# Varying a nanobody against L-ectoine synthase

The target is L-ectoine synthase from Alphaproteobacteria.

Target sequence: MIVRDFNKIIKDERERVVSDAQWSSVRMLLADDGMGFSFHITFLEPGSEHTFEYKNHFESVYCMQGKGSITDIATGETHEIKPGVMYALDKHDRHILRAEEELVMACCFNPPVTGKEVHQADGSYALESA

Starting nanobody, numbered sequentially along the chain: QVKLEESGGGLVQAGGSLRLSCAASGSTFSLMWMGWFRQAPGKEREFVADIGGLFGDPYYADSVKGRFTIYRDNYKNTVYLQMNSLKPEDTAVYYCNAFYLPDLRDYWGQGTQVTVSS

Predicted starting complex, target first:
């Protein structure tokens, strides 16, 4: 059984926190935990807008708090994000994520991230060799 | 840019109470993990208490547990430290701290003096 406390991570394990301008990710499960997926709490500042594409991972995202939108670039369709909404990038969909209010989201990646990735110029994470 | 403004320090008799306040501005309050440290003359700065932004769980140093209560008011962008049953050994400059997730930096207030007389 693995148990991690978000507040303990913020205090004692800040290497698990990754920040990039207007977003932050707190890594609660990573590839070396052996779960087959990684699990993160992601924060976006109000007014932020980011284009992402996760070519090497499927991502599932659940909105815990806030308000924003996600635009599917391939179709041009925009969906509202609010507490209780989830989205899944089942085709590694390139998308625009916007925060009207601060967004707090639970994110799951499969295959998992290692926690050492940086976003590529195209908004993706490179796949780490396991 | 995160700015922290402390208030509420002062002189109090042993057994008394004070409430410290730390008002935060300049950035998104809910992305700040905030707390209090203190430093007595000639001693190292020591942790007192902290509280998370989203998951509001307070955590306390053993020396203050049961006597101090930390809480936040998201409407006022303020973190409070309620200090009860004060002892002379609680005499120190109390510093507000905020860890701001988007830039991964700690920010500090200028400190507020708490003096507990016998």
């Amino acid at each position: 059984m693995i148990v991690r406390d978000f507040n303990k991570i913020i205090k004692d394990e800040r290497e698990r926190v990754v920040s990039d301008a207007q977003w932050s990710s707190v890594r609660m499960l990573l590839a070396d935990d052996g779960m087959g997926f990684s699990f993160h709490i992601t924060f976006l500042e109000p007014g932020s807008e980011h284009t992402f594409e996760y070519k090497n991972h499927f991502e599932s995202v659940y909105c815990m708090q806030g308000k924003g939108s996600i635009t599917d670039i391939a179709t041009g369709e925009t969906h509202e994000i609010k507490p209780g909404v989830m989205y899944a990038l089942d085709k590694h969909d390139r998308h625009i994520l916007r925060a009207e209010e601060e967004l707090v989201m639970a994110c799951c990646f499969n295959p998992p991230v290692t926690g050492k990735e940086v976003h590529q110029a195209d908004g993706s994470y490179a796949l780490e060799s396991a | 840019q995160v700015k922290l403004e402390e208030s509420g320090g002062g002189l109090v008799q042993a057994g008394g109470s004070l409430r410290l306040s730390c008002a935060a501005s300049g950035s998104t309050f809910s992305l700040m993990w905030m707390g209090w440290f203190r430093q007595a003359p000639g001693k190292e700065r020591e942790f007192v208490a902290d509280i998370g932004g989203l998951f509001g769980d307070p955590y306390y140093a053993d020396s203050v547990k049961g006597r101090f209560t930390i809480y936040r008011d998201n409407y006022k962008n303020t973190v409070y430290l309620q200090m009860n049953s004060l002892k002379p050994e609680d005499t120190a400059v109390y510093y507000c701290n905020a860890f701001y997730l988007p830039d991964l930096r700690d920010y500090w207030g200028q400190g507020t003096q708490v003096t507990v007389s016998s």

Nothing here is measured: all structures and binding effects are computational predictions.

## 1. Is predicted binding diminished in the Y59M/L104N/D106G variant?

Yes, greatly, and the starting design remains the parent sequence. In the parent's CDR3, L104 rests against the target's V17 and S19, and D106 forms a salt bridge with target R14. Y59 in CDR2 only grazes target K11.

The variant cannot be placed reliably on the target, so its contacts are unknown. Asparagine is less hydrophobic than leucine and glycine cannot form a salt bridge, so either change could plausibly contribute.

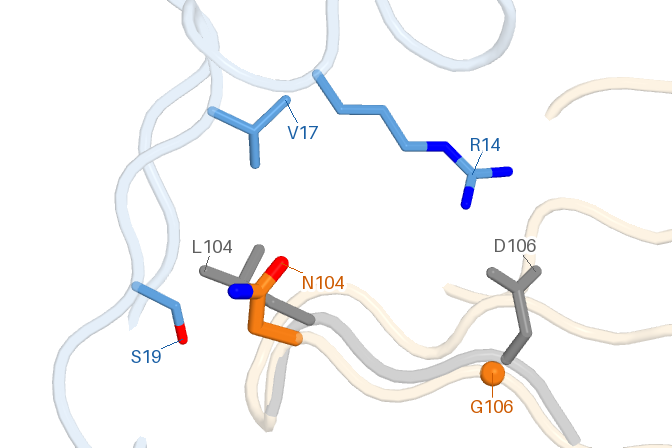
L104N/D106G laid onto the parent's pose near target R14, V17 and S19, with old side chains gray, new ones orange and target residues blue. Throughout, dashed lines are the polar contacts of just the one model drawn; the description keeps to bonds found in a majority of the models.

## 2. Is the P102Y variant predicted to be the better binder?

Yes, and it becomes the parent sequence. Proline at this CDR3 position touches only the target's E45. Tyrosine lies against target Q22, W23, S24, F43, L44 and E45, and hydrogen bonds to target E102 and the backbone of L44 and E45. Its own backbone bonds to target S19, a link that the binder's L101 gives up.

The large ring and its hydroxyl seem to fill a partly polar site that proline cannot reach, outweighing a little lost packing by binder W33 and L101.

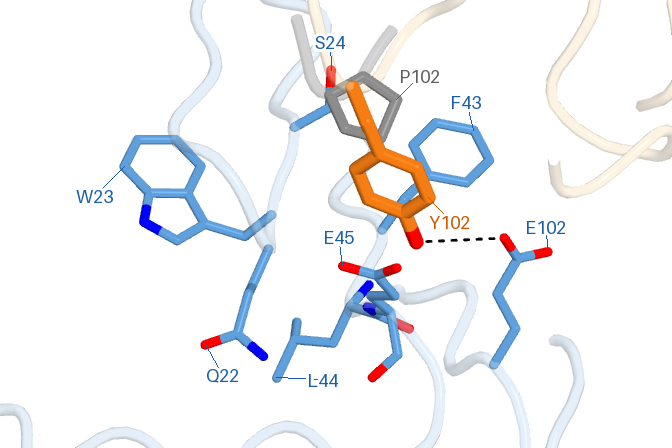
P102Y among target Q22, W23, S24, F43, L44, E45 and E102.

## 3. What happens to predicted affinity when D50N/Y102W/L104F is introduced?

It falls steeply, and the parent is kept. Binder D50 in CDR2 has little contact with the target, but Y102 and L104 both hold CDR3 against it. Tryptophan lacks tyrosine's hydroxyl, and both new aromatic residues need more room. Crowding is possible, but no dependable complex emerges to show which replacement is responsible.

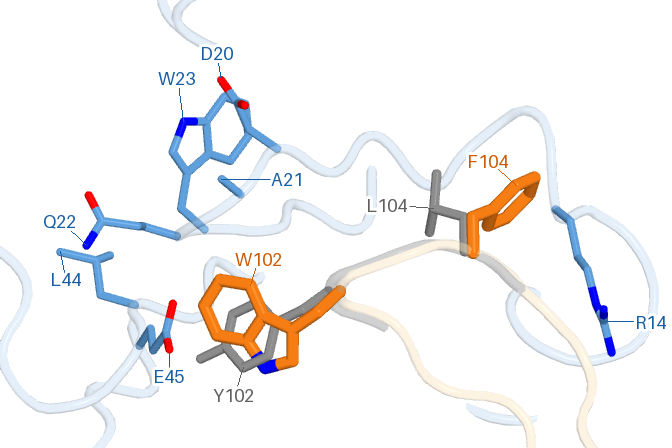
Y102W/L104F near target R14, Q22, W23, L44 and E45.

## 4. Is predicted binding diminished in the L31Y/D50A/F55R variant?

No, it is enhanced, and all three replacements enter the parent sequence. In CDR1, L31 touches the target's F43 and E102. Tyrosine keeps F43, reaches target V104 and hydrogen bonds to target Q65, suiting a hydrophobic patch with a polar edge.

In CDR2, F55 lies against target F6 and M64, whereas R55 forms a salt bridge with target D5. A50 makes no lasting contact. Elsewhere, the binder's L54 backbone and D57 gain hydrogen bonds to target N7, and binder Y100 bonds to target E45. The gain belongs to the combination.

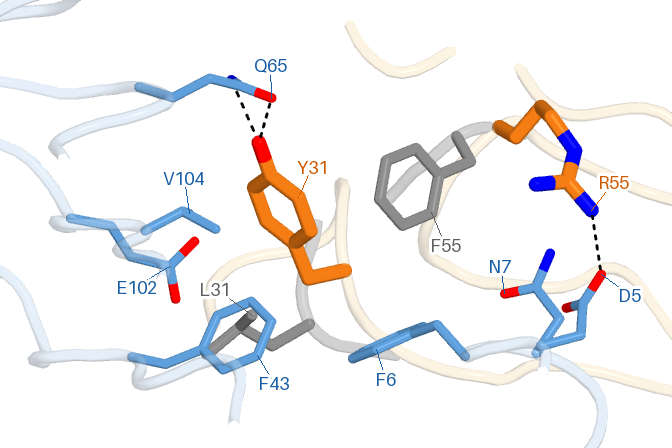
L31Y/F55R near target D5, F6, N7, F43, Q65 and V104.

## 5. Is the G53N/L54R/Y102R variant predicted to be the better binder?

No, it is predicted to be far worse and is set aside. In the parent's CDR2, G53 sits near the target's N7, while L54 touches target F6 and bonds to N7 through its backbone.

The variant has no trustworthy pose. Target E45 and E102 might look inviting for an arginine at binder position 102, but a flexible, charged chain probably cannot reproduce the tyrosine's fit. The CDR2 changes may also contribute.

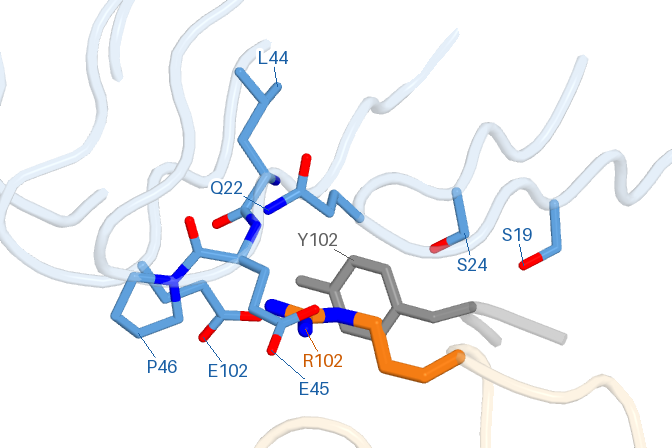
Y102R near target S19, Q22, S24, L44, E45 and E102.

## 6. What happens to predicted affinity when F29S/F99Y is introduced?

It rises, and this variant becomes the parent sequence. F29 in CDR1 makes no consistent contact, and serine only brushes the target's E102. In CDR3, Y99 rests against target I10 and R14 just as phenylalanine does. These nearly unchanged contacts do not explain the gain or show which replacement supplies it.

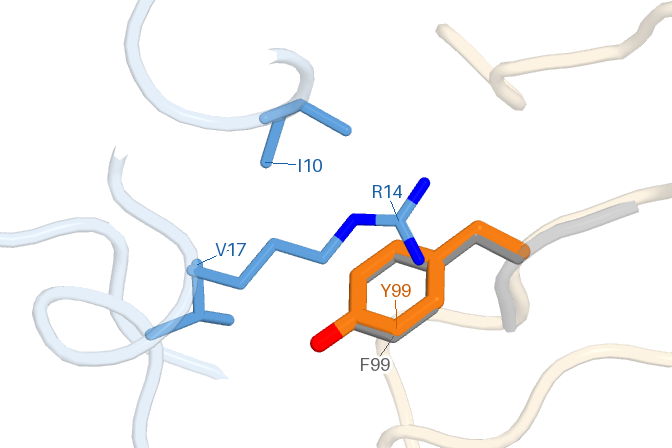
F99Y beside target I10, R14 and V17.

## 7. Is predicted binding diminished in the W33Y/A50D variant?

Yes, severely, so the parent stays. W33 in CDR1 spans I10 and K11 on a target helix, while the smaller tyrosine reaches only I10. The restored binder D50 forms a salt bridge with K11, but the pose shifts.

Binder Y31 loses target F43 and Q65, and the S30 backbone loses its bond to target E102. The new charge pair apparently cannot compensate for a displaced CDR1.

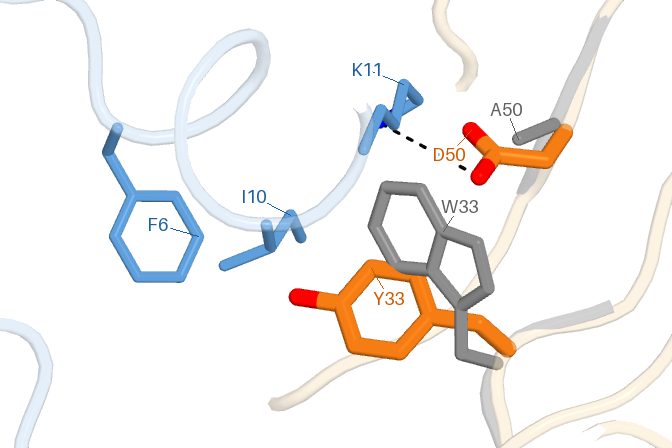
W33Y/A50D near target F6, I10 and K11, with the old binder laid onto the new pose.

## 8. Is the S30G/W33Y variant predicted to be the better binder?

No, it is predicted to be worse and is not kept. S30 in CDR1 hydrogen bonds to the target's Q65 and E102, while glycine, with no side chain, hardly reaches E102. Binder Y33 again touches target I10 but not K11.

Binder Y31 also lets go of target Q65 and V104. New backbone bonds form, but the loop seems less well seated overall.

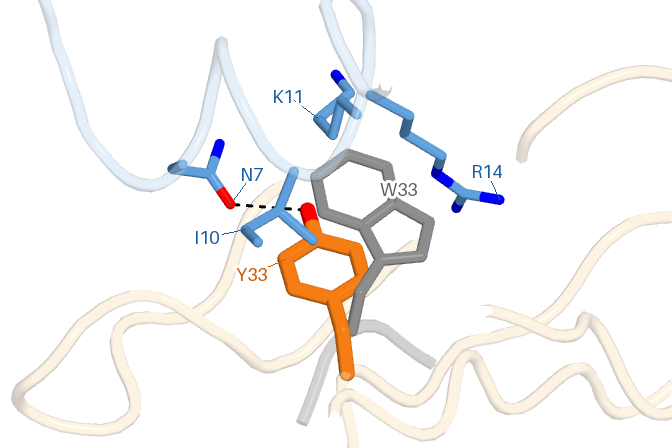
W33Y near target N7, I10, K11 and R14.

## 9. What happens to predicted affinity when S30W is introduced?

It drops sharply, leaving the parent in place. Tryptophan keeps a hydrogen bond to the target's Q65 and adds packing against Q65 and V104. However, serine's bonds to target E102 disappear, as does the bond from binder Y31 to Q65. This lone replacement suggests that a broad, rigid ring disrupts the polar network by more than its added surface is worth.

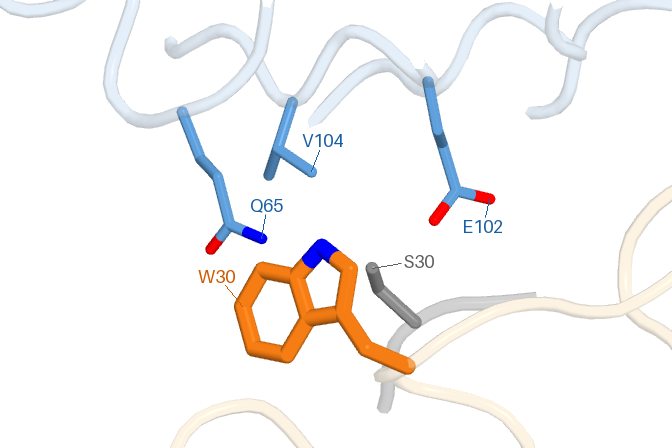
S30W beside target Q65, E102 and V104.

## 10. Is predicted binding diminished in the S30G/W33Y/D103S variant?

Yes, heavily, and it is discarded. The CDR1 losses resemble those of variant 8, although binder Y33 now touches target N7 as well as I10. At CDR3 position 103, aspartate and serine both merely skim target S19.

D103S is the only sequence difference from variant 8, so the steeper fall hints that the aspartate matters in this background. Its direct contacts do not show why.

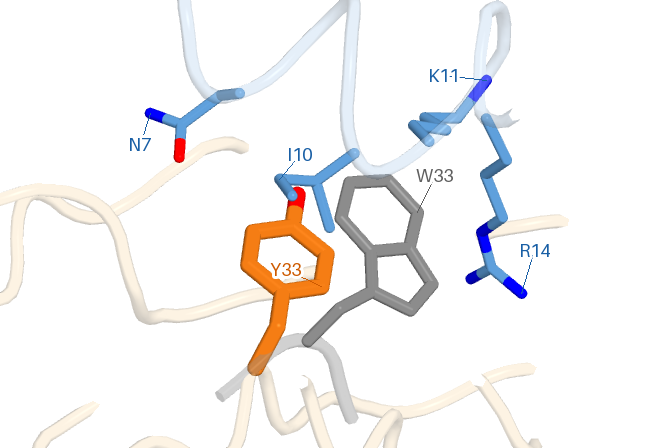
W33Y in this variant, near target N7, I10, K11 and R14.

## 11. Is the S30G/W33Y/R55F variant predicted to be the better binder?

No, it is predicted to be worse, and the parent stands. Binder F55 returns to the target's F6 and M64, giving up the salt bridge with D5. Meanwhile, binder G30 loses serine's hydrogen bonds and Y33 misses target K11. The outcome resembles variant 8, which points to the shared CDR1 pair as the likelier cause.

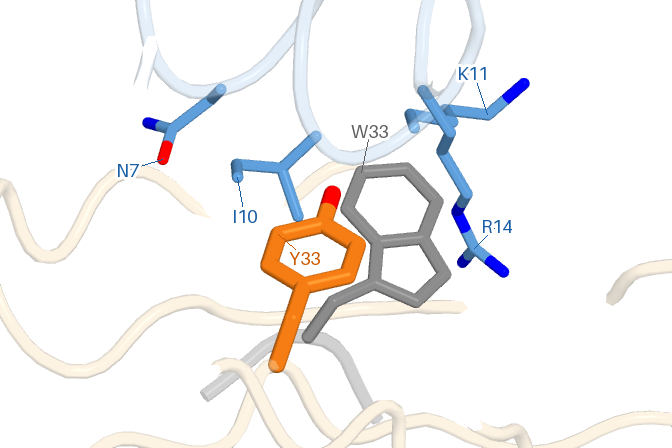
W33Y with target N7, I10, K11 and R14 around it.

## 12. What happens to predicted affinity when S30R/Y59W/Y99I is introduced?

It falls a long way, so nothing is carried forward. Binder R30 makes only glancing contact with target E102, and Y31 loses its bond to target Q65. Binder Y59 rests against target K11, but tryptophan there finds no stable partner. Binder I99 keeps target R14 and loses I10, perhaps because it covers less of the helix than a ring does. Any of these losses could matter.

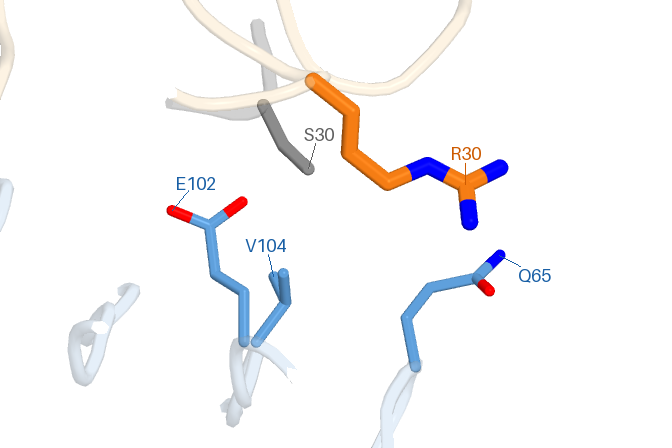
S30R near target Q65, E102 and V104.

## 13. Is predicted binding diminished in the R55F variant?

No, it is essentially undiminished, but with no clear gain the parent keeps R55. Phenylalanine gives up the salt bridge with the target's D5 and only lightly touches M64. The binder's G53 also loses a backbone bond to target N7. The salt bridge therefore seems dispensable, suggesting that it is not the main source of variant 4's gain.

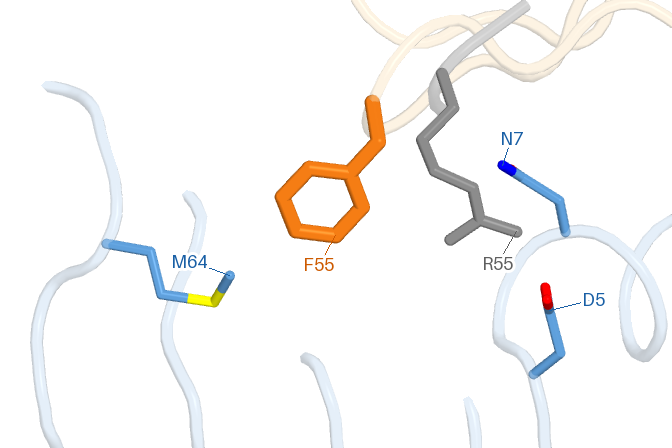
R55F near target D5, N7 and M64.

## 14. Is the S30R/G53T/Y99I variant predicted to be the better binder?

No, it is predicted to be much worse and is dropped. Here binder R30 forms a salt bridge with target E102 and touches F43. Binder T53 meets target F6, but the backbones of binder residues 53 and 54 both lose their bonds to target N7, possibly because branched threonine constrains the loop. Binder I99 again misses target I10, a loss shared with variant 12.

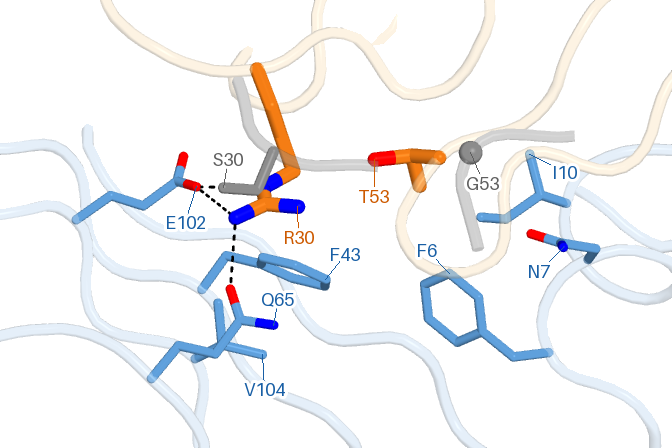
S30R/G53T near target F6, N7, F43, Q65 and E102.

## 15. What happens to predicted affinity when G52D is introduced?

It falls markedly, and glycine stays. G52 in CDR2 scarcely touches the target's N7. Aspartate presses against N7 and hydrogen bonds to it, and binder Y59 bonds to it too. Yet the backbone bonds from binder G53 and L54 to N7 vanish. The new side chain probably takes up room that the loop needs for its close approach.

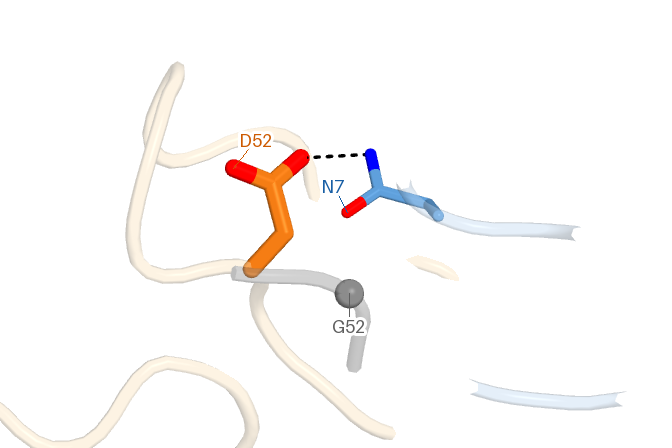
G52D beside target N7.

## 16. Is predicted binding diminished in the S30R/G53S/L101I variant?

No, it is about the same, and the parent is retained. Binder R30 keeps a backbone bond to target E102, and S53 keeps the one to target N7 while touching F6. In CDR3, I101 preserves leucine's contact with target F43 and its backbone bond to target S24.

Arginine at binder position 30 is thus tolerated here, which shifts suspicion in variants 12 and 14 toward their other replacements, especially the shared Y99I.

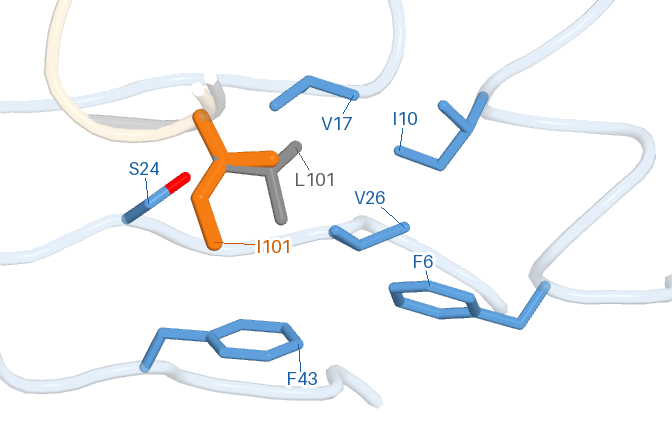
L101I near target F6, I10, V17, S24, V26 and F43.

## What this target wants from a binder

The best design is variant 6, carrying F29S/L31Y/D50A/F55R/F99Y/P102Y. It is predicted to bind far better than the start, with moderate confidence in the modelled interface.

Final sequence: QVKLEESGGGLVQAGGSLRLSCAASGSTSSYMWMGWFRQAPGKEREFVAAIGGLRGDPYYADSVKGRFTIYRDNYKNTVYLQMNSLKPEDTAVYYCNAYYLYDLRDYWGQGTQVTVSS

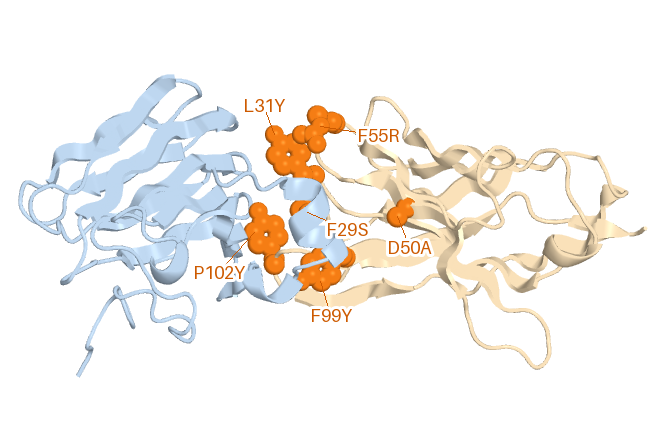
The final complex, with the target pale blue, the binder pale orange and side chains that differ from the start as orange spheres.

The predictions most clearly favor tyrosine at binder position 102, combining packing and hydrogen bonds among target residues 22–24 and 43–45. With evidence only from combined replacements, they also favor binder Y31 against target F43 and Q65, W33 across target I10 and K11, and an aromatic residue at binder position 99 against target I10 and R14. Binder L104 and D106 appear worth keeping for their hydrophobic contact and salt bridge.

In CDR2, the predictions favor glycine at 52 and a small residue at 53, letting the backbone reach target N7. Binder position 55 accepts arginine or phenylalanine, and 101 appears to accept leucine or isoleucine. Serine suits binder position 30, beside target Q65 and E102.

They disfavor tryptophan at binder position 30, aspartate at 52 and, less certainly, tyrosine at 33 and isoleucine at 99. On this surface, a new salt bridge or hydrogen bond is generally not predicted to pay for unsettling the contacts around it.